The starting design was a helical minibinder of 89 residues, and the model could not place it with confidence anywhere on its target, thymidylate kinase. All structures here were computed, and every reported effect on binding came from a calculation rather than an experiment.

Target sequence: MSEGLFITVEGPDGAGKSTLIQGLKERLEARTAREVILTREPGGSPLAEVIREVLLDNRYGEMDGRTEALLMAASRRQHIVDTILPALEAGKIVLSDRYVDSSLAYQGAGRELGIEAVRTINAFAIEEVVPTVTILLDVDAQTGLARIHDKQSGRAVDRLEQEDISFHNRVRSGYQTLREDEPDRFIYVDATCEPATVLEESWKLLNKYLDKLVDELYLW

Starting binder: GLLGLDEDEEYDDKEFVAEIEKLIDKEFREKFFAESDDDIVKELKGVVKFLKENGPKKFSFVLVDVLRAMSDEEKERFTRLVKKAKEEV

Folding the sequences together gives this model.
């Protein structure tokens, strides 16, 4: 029985993950002849979206970092059960805006809870559901914050968006640590370029990775 | 034949995928491999010609799924007959 592919997109706020994910969907479907399910975290299913609302709500601005990490993991577990795992078992591609690496980077590194402590929480939540490959969109904290500010013109900043540059520097460093620990699972992309350039580079590298997964084509 | 891919006809990508995906199903493979080698080669010539004209790369995941669904015996025979079909196309 064929198994699905679990592709995640990670990176700091302002890196352009949502735009990239929309652009990758049709390319992946054309390349693989598989349906692509677009999803996101926190959220991605009805109960998981309720937990997302709590996580983003400014009324809870004093939320403890461990509470935040546990709520992220809870949202993630429900998302796996309702959306990710059924799609993977159906042989589909799941293309997710954030997953475990976000908790390791944001709560582990950003909130200074410790990456390994947050990994332990998430090991319980995710069991064996790990990404096939992760696209890491990298942007310096200052550029990322500037993009958030421009995007936020006229709308309220949510609870998670209210952090300063030193928090975002820790998040970026956290992602680099994760990449160093698992270099073969990550596709690194400089996301400071124009969105169209980021999409083309991301697709080129992802397509090269996909070629390696299906080396058995020699028969044909 | 059981695969609806005629060597002399043109097909779009969706039609090709729909036909080749039949080989993922165990009940379909049991009927397919009950045919003679000559009949199977005749059916595989349509597959081979389509891939030759369109390139196998964009169908790589469905083709690998087909191979991975096969038993070792099915895969050995299938591989041998694909090679024979390629020589004839």
């Amino acid at each position: 029985m064929s198994e699905g592919l679990f592709i995640t997109v990670e990176g700091p706020d302002g890196a352009g993950k949502s735009t990239l994910i929309q652009g990758l969907k049709e390319r992946l479907e054309a390349r693989t002849a598989r349906e692509v399910i677009l999803t996101r975290e926190p959220g991605g299913s009805p109960l998981a979206e309720v937990i997302r609302e709590v996580l983003l709500d400014n009324r809870y601005g004093e939320m403890d970092g461990r509470t935040e990490a546990l709520l992220m993991a809870a949202s993630r577990r429900q998302h796996i059960v309702d959306t990710i795992l059924p799609a993977l078992e159906a042989g589909k591609i799941v293309l997710s805006d954030r997953y475990v690496d976000s908790s390791l980077a944001y709560q582990g590194a950003g909130r200074e809870l410790g990456i390994e402590a947050v990994r332990t929480i998430n090991a319980f939540a995710i069991e064996e559901v790990v990404p096939t490959v992760t696209i890491l969109l990298d942007v310096d904290a200052q550029t990322g914050l500037a993009r958030i500010h421009d995007k936020q013109s006229g709308r309220a900043v949510d609870r998670l968006e209210q952090e300063d540059i030193s928090f975002h520097n820790r998040v970026r460093s956290g992602y680099q640590t994760l990449r160093e620990d698992e270099p073969d699972r990550f596709i690194y992309v400089d996301a400071t370029c124009e969105p169209a350039t980021v999409l083309e580079e991301s697709w080129k590298l992802l397509n090269k990775y996909l070629d390696k997964l299906v080396d058995e084509l020699y028969l044909w | 034949g059981l695969l609806g891919l005629d060597e002399d006809e043109e097909y779009d990508d969706k039609e090709f995928v729909a036909e080749i995906e039949k080989l993922i199903d165990k009940e379909f493979r049991e009927k397919f491999f009950a045919e003679s080698d000559d009949d199977i080669v005749k059916e595989l010539k349509g597959v081979v010609k389509f891939l030759k004209e369109n390139g196998p790369k964009k169908f790589s995941f469905v083709l690998v799924d087909v191979l991975r669904a096969m038993s070792d015996e099915e895969k050995e025979r299938f591989t041998r007959l694909v090679k024979k079909a390629k020589e004839e196309v």

Each variant was made by substituting binder residues in the baseline, the best design up to that point.

## Variant 1: P56F, L67W

With P56F and L67W, computed binding went up, and the variant became the baseline. Binder helix 4 now settled against the target's C-terminal end, with F56 on target L217 and W220, and W67 on target E216, L217 and L219. Aromatic rings plausibly suited this largely hydrophobic surface, though neither substitution was tested alone.

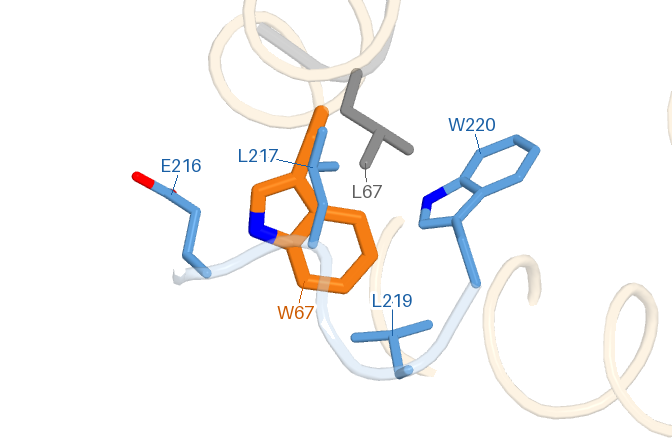
L67W beside target E216, L217, L219 and W220, with the old side chain gray, the new one orange and target residues blue. The close-ups each come from a single predicted structure, whose polar contacts are dashed; the text follows the consensus of the predictions, so the two can differ.

## Variant 2: F61V

F61V scored below the baseline and was dropped. Binder F61 had reached across target L5, T32, R34, L210, L213 and V214, and with valine the pose became uncertain. The smaller side chain probably left too much of this patch uncovered while the neighboring binder residues stayed the same.

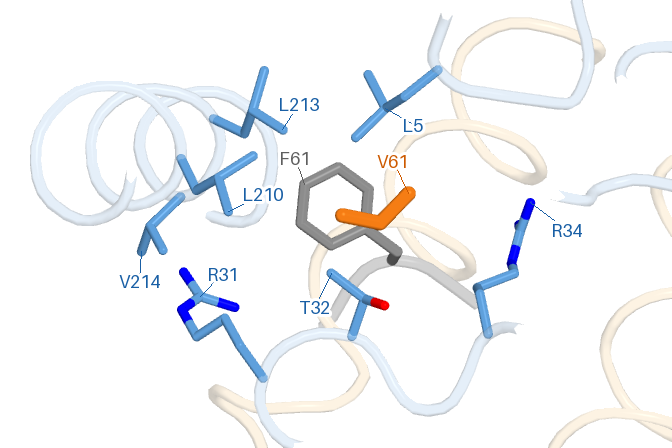
F61V with target L5, T32, R34, L210, L213 and V214.

## Variant 3: E21D

E21D left computed binding about level and was not kept. Neither acid made a lasting target contact from this position in binder helix 1. Elsewhere, binder I24 picked up target M1 while binder K58 let go of target A30.

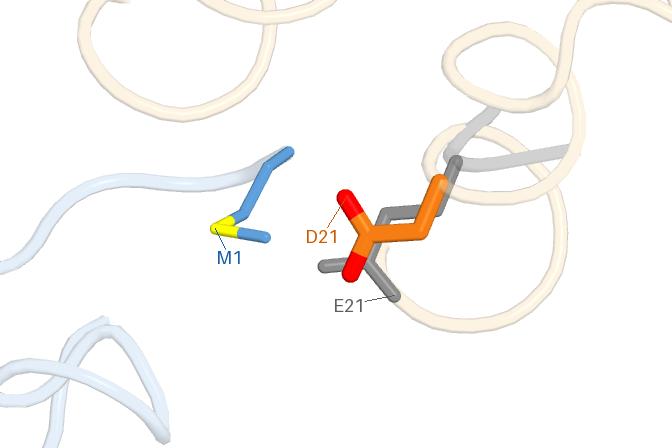
E21D and target M1.

## Variant 4: E21L, L51M, K57Q, D65T

Together, E21L, L51M, K57Q and D65T made the design far less likely to bind, by the model, and the baseline stayed. No reliable pose remained. Binder K57 had formed a salt bridge with target D211, and binder D65 another with target R34. Neutral replacements could preserve neither, a possible cause of the decline. Binder L51 had also rested on target W220, while E21 had no persistent partner.

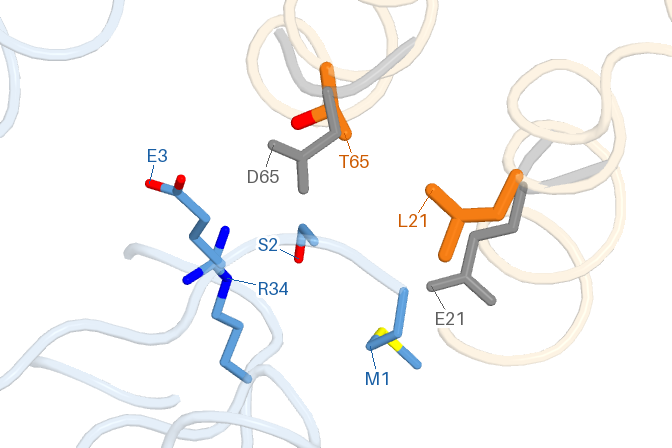
D65T and E21L laid onto the earlier pose, with target M1, S2, E3 and R34.

## Variant 5: S60I

S60I was expected to be a much weaker binder and was discarded. Binder S60 had hydrogen-bonded to target R31 while lying against target V214, and with isoleucine the model could no longer place the binder reliably. Losing the hydroxyl and adding branched bulk at a close contact could both have mattered.

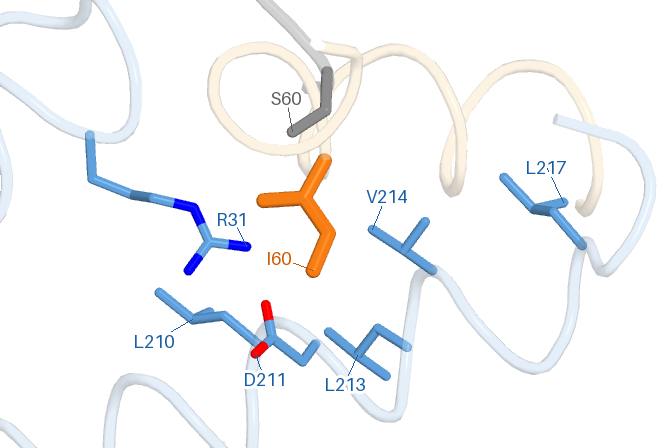
S60I among target R31, L210, D211, V214 and L217.

## Variant 6: K57R, F61I, L63Y, D65R

Computed binding fell sharply with K57R, F61I, L63Y and D65R, so none was retained. The pose was again unresolved. K57R preserved its charge, but D65R put a positive residue where an acid had paired with target R34. F61I removed the broadly packed ring, and L63Y enlarged a side chain lying on target L217 and W220. Their separate effects were unknown.

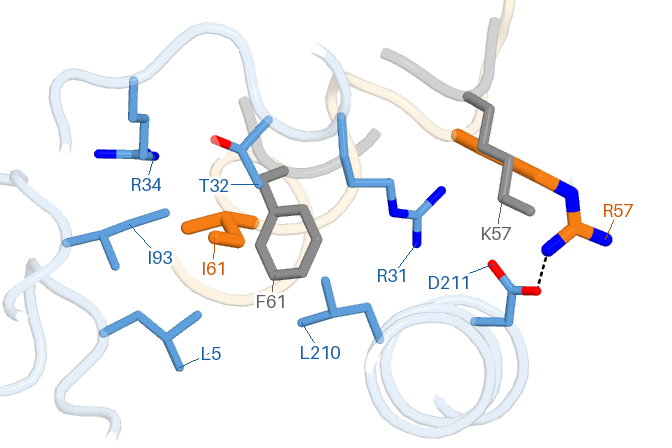
F61I and K57R with target L5, R31, T32, R34, L210 and D211.

## Variant 7: E21D, I24R

The pair E21D and I24R scored about even with the baseline, which was unchanged. Binder D21 still had no stable partner. At binder position 24, isoleucine had made no lasting contact, and arginine only grazed target M1 and E3. Binder V82 gained contact with target L219, to no evident benefit.

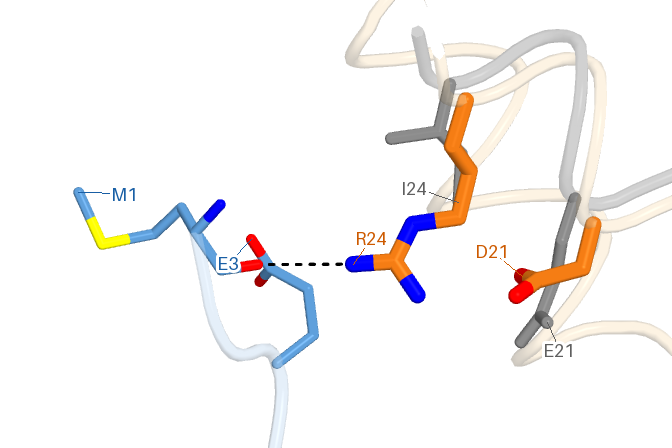
I24R and E21D near target M1 and E3.

## Variant 8: K58S, F59Y, F61W, L63A

The variant carrying K58S, F59Y, F61W and L63A scored far below the baseline and was set aside. It had no dependable pose. Binder K58 and F59 had both lain against target A33, and binder L63 against target L217 and W220. Alanine would have offered those last two little surface, while tryptophan may have been too large for the space binder F61 filled.

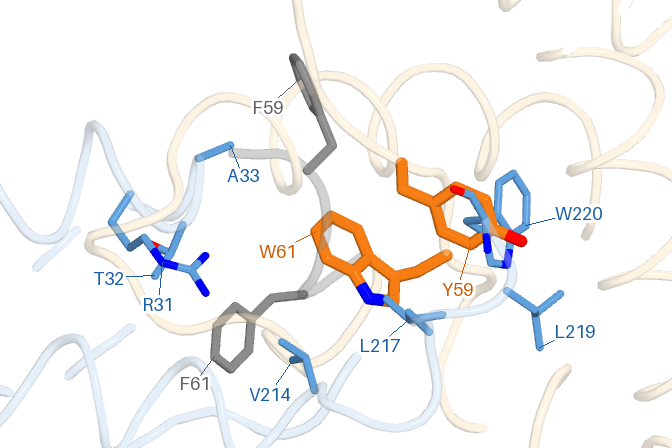
F61W and F59Y laid onto the earlier pose, with target R31, T32, A33, V214 and L217.

## Variant 9: E21D, I24R, F61V, V64Y

Combining E21D, I24R, F61V and V64Y gave a design expected to be a much stronger binder, and it became the baseline. Binder V61 kept only target L5 and T32 of the phenylalanine's partners. At binder position 64, valine had touched target V214, E216 and L217, whereas tyrosine covered target L213 and V214. Binder D21 now formed a salt bridge with target R34, and binder R24 hydrogen-bonded to the target E89 backbone despite the like charge of R34 nearby.

F61V alone had lowered computed binding, and the helix 1 pair had been neutral. This suggested that binder Y64 took over part of the old ring's role, perhaps using room that V61 freed, but V64Y was never tried alone.

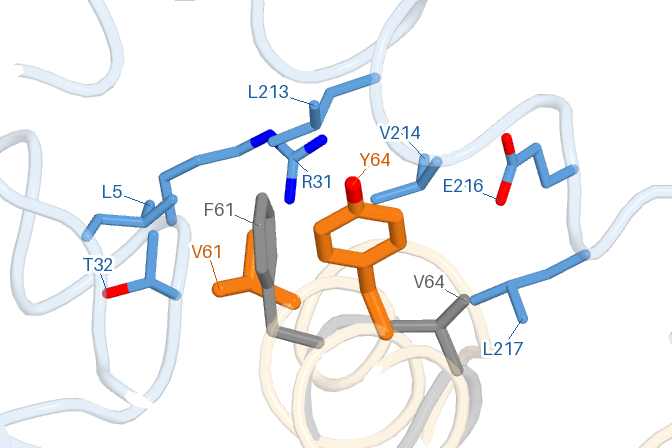
F61V and V64Y with target L5, T32, L213, V214, E216 and L217.

## Variant 10: K57G, W67H, A69V, F78Y

K57G, W67H, A69V and F78Y sent computed binding steeply down and were not carried forward. The binder shifted on the target. Its G57 kept a backbone hydrogen bond to target R31 but lost the salt bridge to target D211. Binder H67 gave up tryptophan's hydrogen bond to target E216 and its packing on target L217, bonding to target Y218 instead. Binder Y78 also bonded to Y218, where phenylalanine had rested on target W220. Binder position 69 stayed clear of the target. The new bonds apparently did not compensate for the losses.

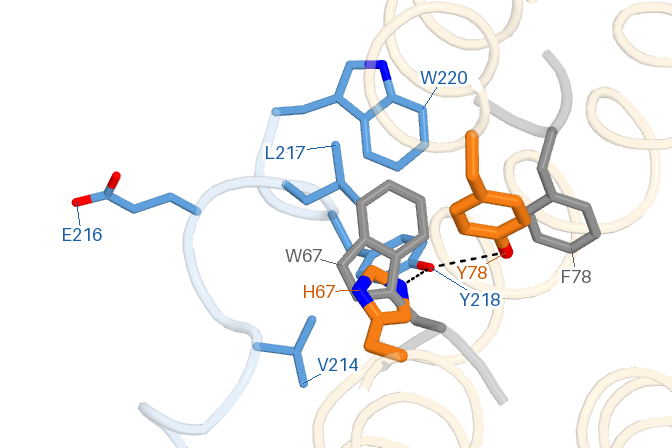
W67H and F78Y with target E216, L217, Y218 and W220.

## Variant 11: V82I

V82I was more likely to bind, by the model, and became the baseline. Both valine and isoleucine lay against target W220 from binder helix 5. The extra carbon may have fitted the indole ring more snugly, although the unchanged partner left the gain unexplained.

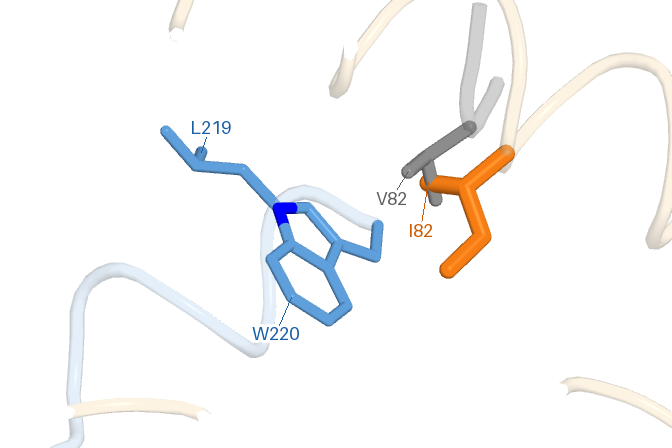
V82I beside target L219 and W220.

## Variant 12: D65Q, A69G, T79S, K83W

Computed binding held roughly steady with D65Q, A69G, T79S and K83W, and the baseline was kept. Binder Q65 replaced the salt bridge to target R34 with a hydrogen bond and also bonded to the backbone of target E3 and G91, so a charge there seemed dispensable. Binder G69 lost a marginal contact with target S2. Binder S79 only brushed target W220, on which threonine had packed, while binder W83 lay against it as lysine had.

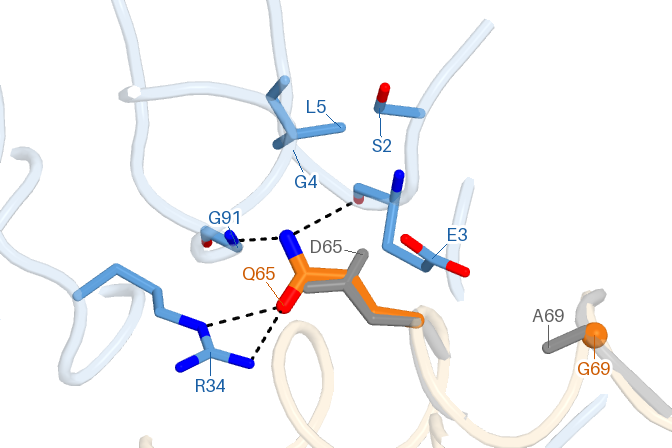
D65Q and A69G with target S2, E3, R34 and G91.

## Variant 13: R24Y, K58Q, L63F, W67R

With R24Y, K58Q, L63F and W67R, the design was expected to be a far weaker binder and was dropped. It lost its defined pose. W67R put a charge where a ring had covered target L217 and W220, and R24Y removed the arginine that bonded to the backbone of target S2 and E89. L63F added bulk beside target W220, while binder K58 had made only glancing contacts. No single cause could be isolated.

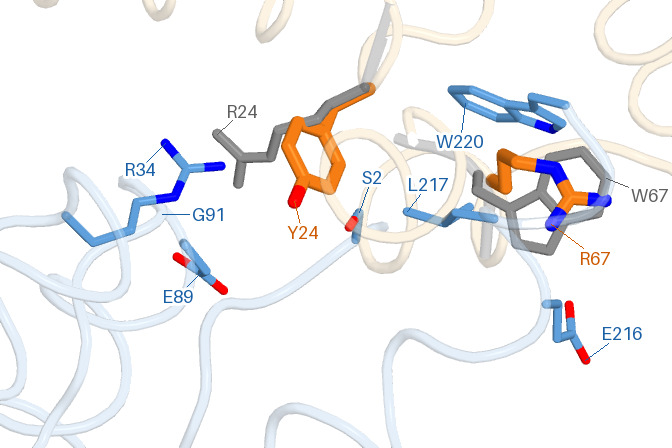
R24Y and W67R laid onto the earlier pose, with target S2, R34, E89, E216, L217 and W220.

## Variant 14: F56Y, K57S, V61F, Y64V

F56Y, K57S, V61F and Y64V scored well below the baseline, and the large drop ruled them out. Binder F61 regained broad packing, but binder V64 touched target V214 and L217 in place of L213 and V214. Binder S57 lost the salt bridge to target D211, and binder Y56 moved from target L217 and Y218 to W220. Binder W67 also lost its hold on target E216 and W220. Restoring the ring at position 61 evidently did not offset these changes.

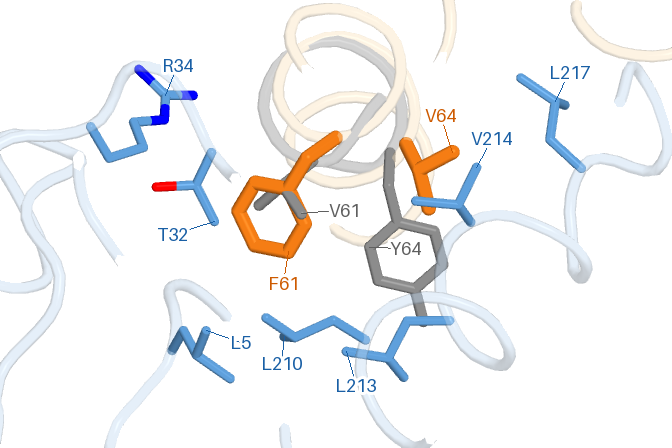
V61F and Y64V with target L5, T32, R34, L213, V214 and L217.

## Variant 15: V62P, Y64V

V62P with Y64V made the design much less likely to bind, by the model, and the baseline stood. Binder P62 still touched target R34, as valine had, though proline may have strained helix 4. Binder V64 lost target V214 and picked up L217. As in variant 14, binder W67 lost its hydrogen bond to target E216, which paired with binder R68 instead. That shared pattern suggested the tyrosine helped set how helix 4 sat.

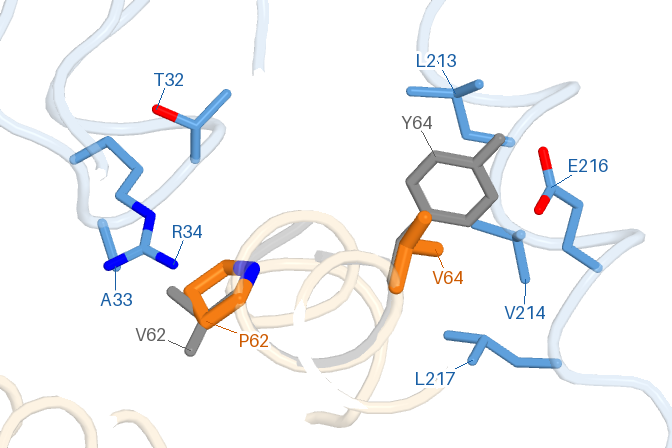
Y64V and V62P with target R34, L213, V214, E216 and L217.

## The final design and its site

Variant 11 was the best overall, carrying E21D, I24R, P56F, F61V, V64Y, L67W and V82I. It scored far above the start and had a confidently predicted interface.

Final binder: GLLGLDEDEEYDDKEFVAEIDKLRDKEFREKFFAESDDDIVKELKGVVKFLKENGFKKFSVVLYDVWRAMSDEEKERFTRLIKKAKEEV

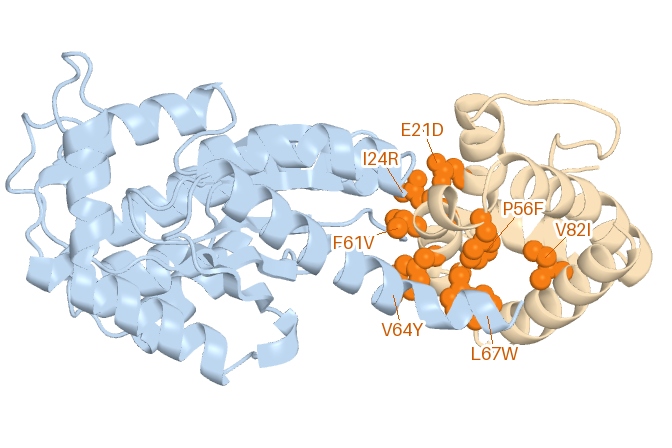
The final complex, with the target pale blue, the binder pale orange and side chains that differ from the start as orange spheres.

The predictions favored a binder that laid helix 4 across the target's C-terminal helix and its R31–R34 stretch. Aromatic binder residues covered the hydrophobic surface: F56 on target L217 and Y218, Y64 on L213 and V214, and W67 on L217 and W220. A small V61 suited this arrangement when accompanied by Y64. Binder L63, F78 and I82 gathered around target W220, with isoleucine preferred to valine at position 82.

On the polar side, the predictions favored a small hydrogen-bonding residue at binder position 60 for target R31, lysine at 57 for target D211, and an acid or amide at 65 for target R34. Binder D21 and R24 added contacts at the edge.

The clearest changes to avoid were isoleucine at binder position 60 and shrinking position 61 without a ring at 64. Replacing binder K57, L63, Y64 or W67 also accompanied large predicted losses, though always alongside other substitutions.